# Binder mutations against HPr

The binder covers a surface of phosphocarrier protein HPr, from an unclassified Spirochaetota bacterium, where largely hydrophobic helical faces meet loops rich in charged residues. It is a helical minibinder of 90 residues.

Target sequence: MSRSGFAIIKSDRGIHARPSSEIAREALKYKSNITITYKGKSANAKDVLQLIILELFKDEKVEIIASGPDENEAFEVIKSILEKDFKFD

Starting binder: NLSFFQIEDILDKRGDGRGRKKRLKKLFRKFLRFSDKDAGKLADIREKIKKGGKKERKRLEREEKKLKKEFDKVAKDMQKLQEEASRAVQ

Folding the sequences together gives this model.
């Protein structure tokens, strides 16, 4: 069984290098597999490069699937980072 | 296959040659800066498309596609580098 749900991207510049790095570093703390999917393309949340390549923009709705012994905690943390309003200069 | 942060952690623990580790980190940092700058350009273009007229919208959409295509080429090269580095530490 797994935990799944959605996140809506809030950051004006989307999920690029800085948000993707934060997601990947945090995801690596969990044993669960965490997949982020948008329009048929998927990324391993532990791989910053895969996240950047998804090219997620503001207001896009993505699916998060976490599977493993800590799936609920992993899901909630990754969702919160994806919905964070990152400030850029 | 291992991601960049996993490869970095392995190289730190093994004490692999400082030149190889330093070079990999430098290339990846450069890519991350490129990604940040590209995201800024795309955000600006998307904002102008929302407010622009029909002619300017088509020009800006072409510029957006060009930026995405150029980014995809660089990202593909970085994926290949990550795959090669992953094999080298396994």

All structures and binding outcomes here are predictions, with no experimental measurements behind them. Each step mutates the running best, initially the starting binder.

## 1. D to Y at position 72

If D becomes Y at position 72, in helix 3, the binder is predicted to bind equally well. The mutation removes a negative charge near target E55, but tyrosine only grazes target I53, and binder F5 loses its packing on target V48. D72 stays.

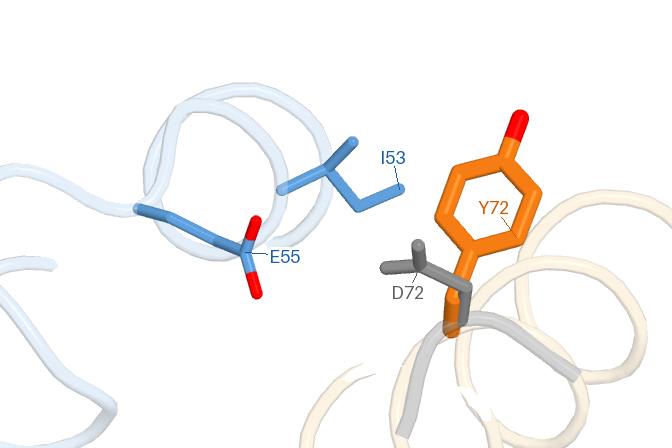
D to Y at position 72 beside target I53 and E55, with the old side chain gray, the new one orange and target residues blue. Each close-up shows one of several predicted models, with close polar atoms joined by dashes; the description keeps to bonds found in a majority of the models.

## 2. S to G at position 3

Next to the running best, the variant with S to G at position 3 is predicted to bind better. This loop residue gives up a hydrogen bond to the target K46 backbone and most of its contact with target D47. Meanwhile, binder D36 gains a hydrogen bond to the target A17 backbone, so glycine's flexibility may let the binder settle differently. G3 is carried forward.

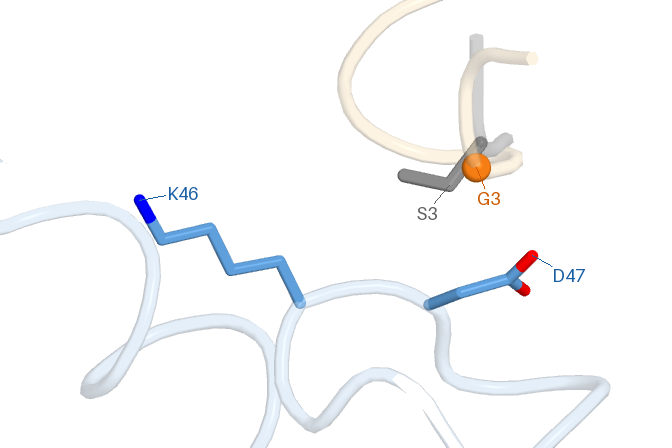
S to G at position 3, with target K46 and D47.

## 3. F to E at position 5

Benchmarked against the running best, F to E at position 5 ranks lower for predicted binding. From helix 1, phenylalanine packs against target S21, A24, R25, L28 and V48. Glutamate makes only glancing contacts, and the new bond from binder D36 disappears. A charged group probably suits this largely nonpolar patch poorly. F5 stays.

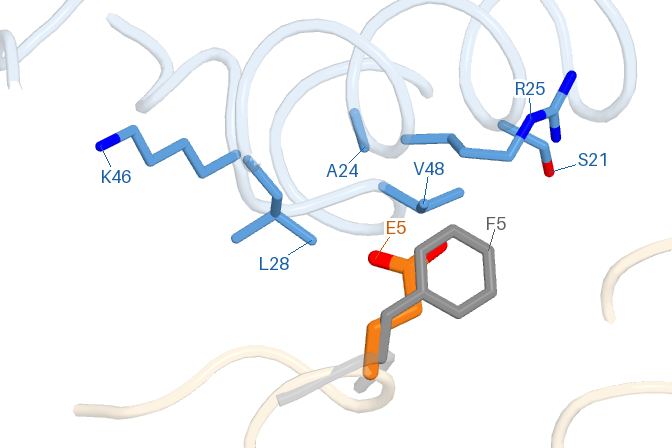
F to E at position 5, with target S21, A24, R25, L28 and V48.

## 4. R to F at position 46

With R to F at position 46, in helix 2, the binder is expected to bind equally well. Both side chains lie against target F57, suggesting that a ring can substitute for arginine in this packing. R46 stays.

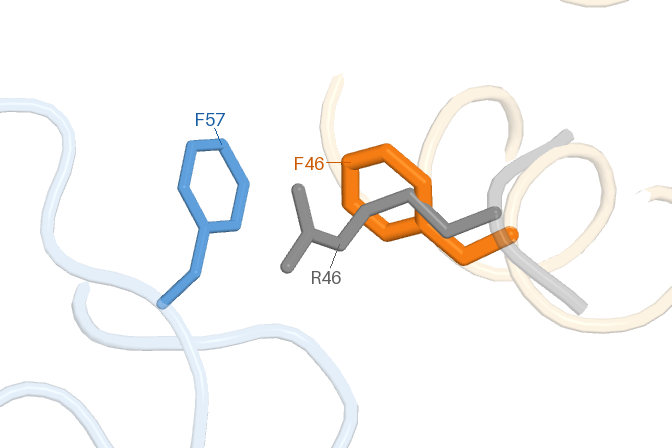
R to F at position 46, with target F57.

## 5. A to G at position 75

Next to the running best, the variant with A to G at position 75 has about the same predicted binding. Removing the methyl group from helix 3 leaves little contact with target I53, apparently at little cost. A75 stays.

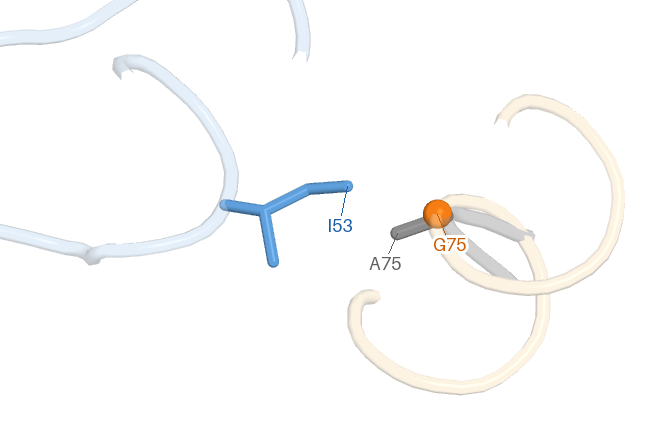
A to G at position 75, with target I53.

## 6. D to E at position 36

Benchmarked against the running best, D to E at position 36 ranks equally for predicted binding. In helix 2, aspartate hydrogen-bonds to target H16 and the target A17 backbone, whereas the longer glutamate simply rests on H16. Binder F71 gains contact with target I53, which may compensate. D36 stays.

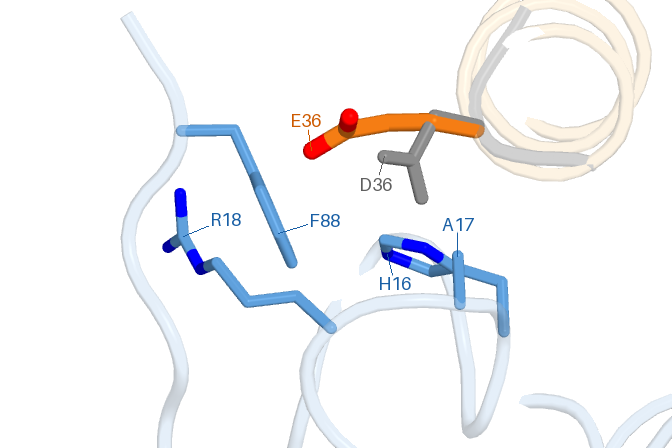
D to E at position 36, with target H16, A17 and R18.

## 7. E to I at position 8, K to R at position 26, G to A at position 40

If these mutations are made together, the binder is predicted to bind better. Positions 8 (helix 1) and 26 (helix 2) have no lasting target contact before or after. In helix 2, A40 packs against target R13, which glycine only brushed, while binder D36 loses its bond to the target A17 backbone. Alanine also favors helices, but no mutation can be credited individually. All three are carried forward.

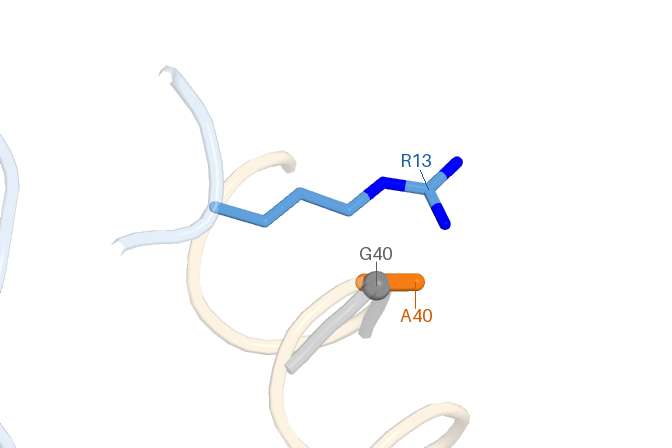
G to A at position 40, with target R13.

## 8. F to M at position 31, A to R at position 39, R to W at position 46

Next to the running best, this helix 2 variant is predicted to bind far worse. M31 only skims target L49 and I52, where phenylalanine packed, and W46 loses hold of target F57. R39 keeps alanine's contact with target H16, adds target E55 and F57, and hydrogen-bonds to the target L56 backbone. Yet binder A40 and A43 both lose target R13. Lost packing may outweigh the additions, though the mutations' effects cannot be separated. None is kept.

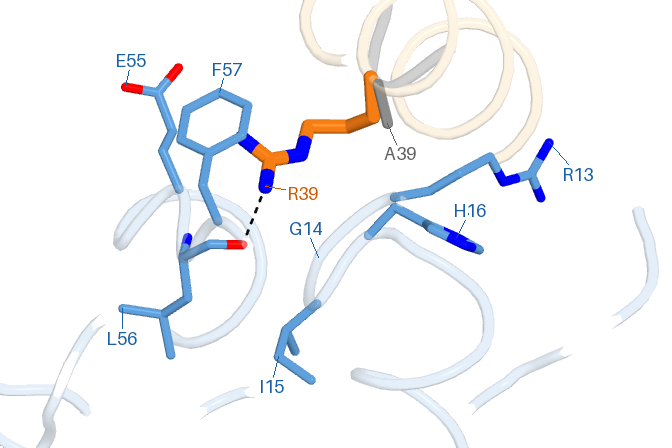
A to R at position 39, with target R13, H16, E55, L56 and F57.

## 9. F to M at position 28

Benchmarked against the running best, F to M at position 28 ranks about equally for predicted binding. Phenylalanine in helix 2 sits against target V48, while methionine lightly touches target V48 and L49. A flexible nonpolar side chain seems sufficient. F28 stays.

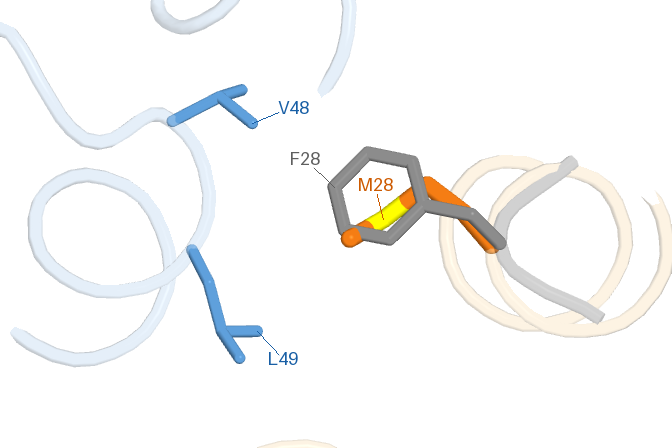
F to M at position 28, with target V48 and L49.

## 10. F to Y at position 28

If F becomes Y at position 28, the binder is expected to bind worse. Both rings pack against target V48, so the contacts do not explain the drop. Since methionine is tolerated, the added polar hydroxyl may be the problem. F28 stays.

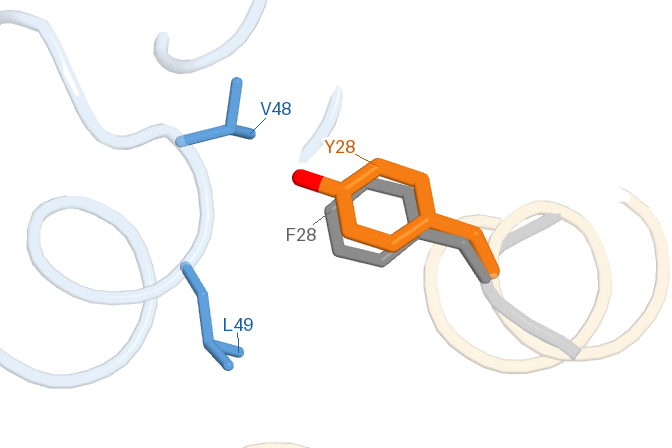
F to Y at position 28, with target V48 and L49.

## 11. F to Y at position 5

Next to the running best, the variant with F to Y at position 5 is predicted to bind equally well. Tyrosine still covers target A24, R25 and L28, trades target S21 for V48, and hydrogen-bonds to R25. Unlike glutamate, it preserves the ring packing, which is probably what matters. F5 stays.

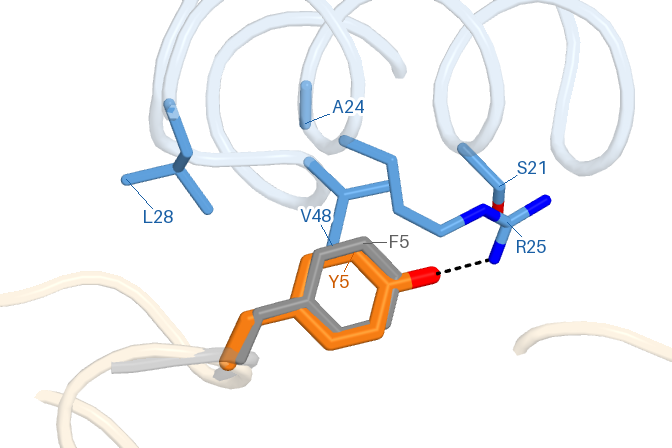
F to Y at position 5, with target S21, A24, R25, L28 and V48.

## 12. L to M at position 42

Benchmarked against the running best, L to M at position 42 ranks higher for predicted binding. Both residues pack from helix 2 against target F57, but contacts shift elsewhere. Binder R46 forms a salt bridge with target E60, binder K68 leaves F57 for a salt bridge with target E55, and binder F71 reaches target I53. Unbranched methionine may allow this rearrangement. M42 is carried forward.

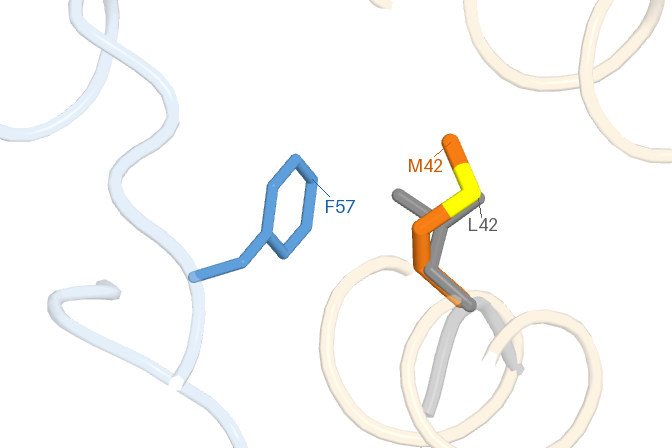
L to M at position 42, with target F57.

## 13. A to S at position 43

With A to S at position 43, in helix 2, predicted binding is about the same. Serine retains the packing on target R13 and adds a hydrogen bond to the target D12 backbone, which may merely replace one with water. A43 stays.

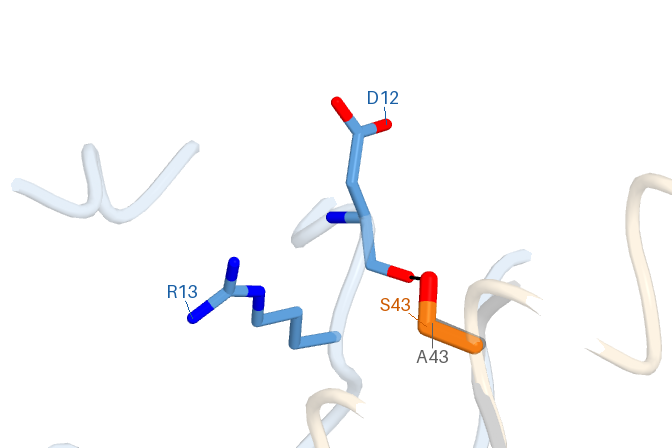
A to S at position 43, with target D12 and R13.

## 14. L to M at position 32, A to S at position 43, I to L at position 49

Next to the running best, this helix 2 variant is expected to bind equally well. Positions 32 and 43 keep their packing on target A17 and R13 respectively, this time without serine's hydrogen bond. Binder position 49 has no stable target contact either way. Binder F28 gains target L49 and binder K68 packs against target E55, without evident benefit. None of the mutations is kept.

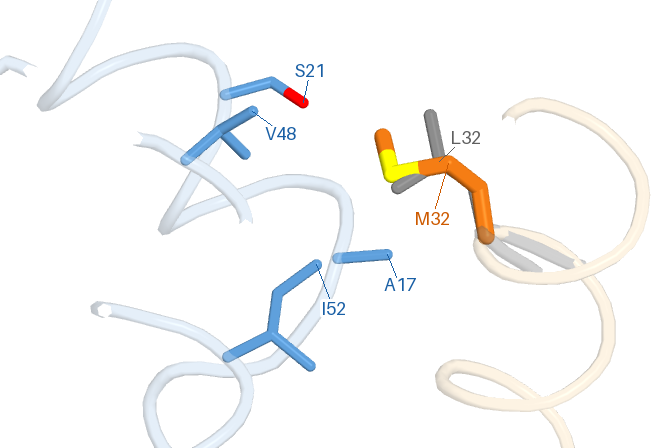
L to M at position 32, with target A17, S21, V48 and I52.

## 15. Q to R at position 82

Benchmarked against the running best, Q to R at position 82 ranks lower for predicted binding. In helix 3, a hydrogen bond to target D47 becomes a salt bridge, and packing on target L49 persists. Binder S35 also gains packing on target A17. These contacts leave the decline unexplained, though arginine's bulk or charge may be costly beside L49. Q82 stays.

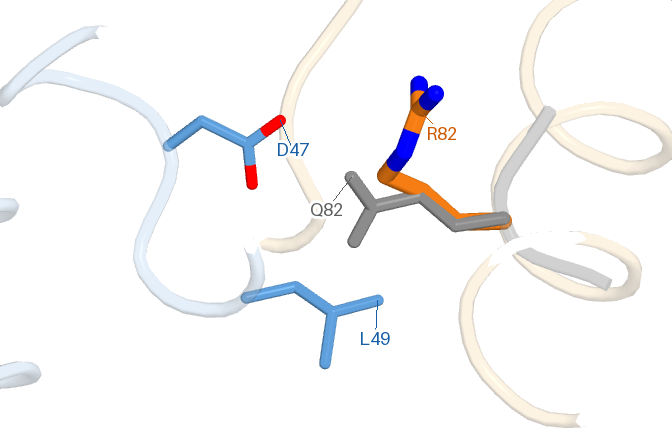
Q to R at position 82, with target D47 and L49.

## 16. K to R at position 30, D to H at position 38, I to L at position 49

If these helix 2 mutations are combined, the binder is predicted to bind equally well. Binder positions 30 and 49 still make no persistent target contact. H38 replaces a like-charge pairing with target E55 by a hydrogen bond, but binder S35 loses its bond to the target A17 backbone, perhaps offsetting that. None is kept.

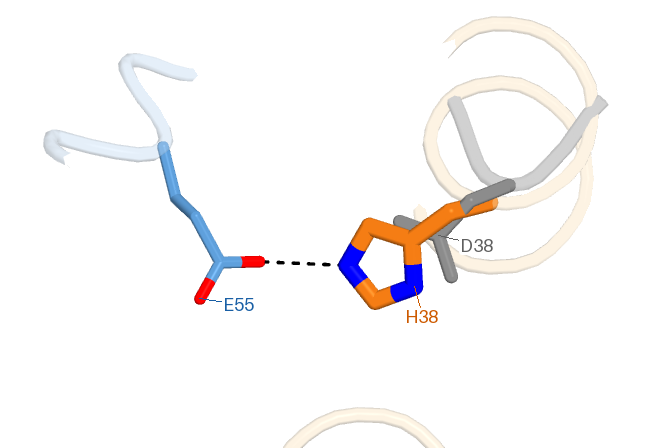
D to H at position 38, with target E55.

## The overall best design

The best design carries G3, I8, R26, A40 and M42, from steps 2, 7 and 12. It is predicted to bind far better than the starting binder, with a confidently modelled interface.

Final binder: NLGFFQIIDILDKRGDGRGRKKRLKRLFRKFLRFSDKDAAKMADIREKIKKGGKKERKRLEREEKKLKKEFDKVAKDMQKLQEEASRAVQ

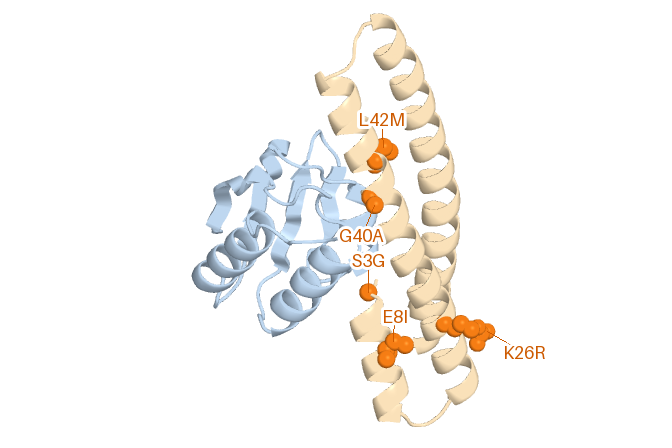
The final complex, with the target pale blue, the binder pale orange and side chains that differ from the start as orange spheres.

## What this target wants

The predictions favor nonpolar coverage of the target helices. Binder position 5 suits an aromatic ring, F or Y, over target A24, R25 and L28. Position 28 suits F or M beside target V48. Binder F31, F71 and M78 cover target L49, I52 and I53 between them, though their individual contributions are untested.

Along the target loops, the predictions favor methionine at position 42 against target F57, with binder R46 and K68 pairing with target E60 and E55. Small residues at positions 40 and 43 fit against target R13. Glycine is favored over serine at position 3, and glutamine over arginine at position 82.

They argue against E5, Y28, R82 and the combination of M31, R39 and W46 in the binder. Adding a hydrogen bond or salt bridge, or removing a like-charge pair, does not reliably improve predicted binding.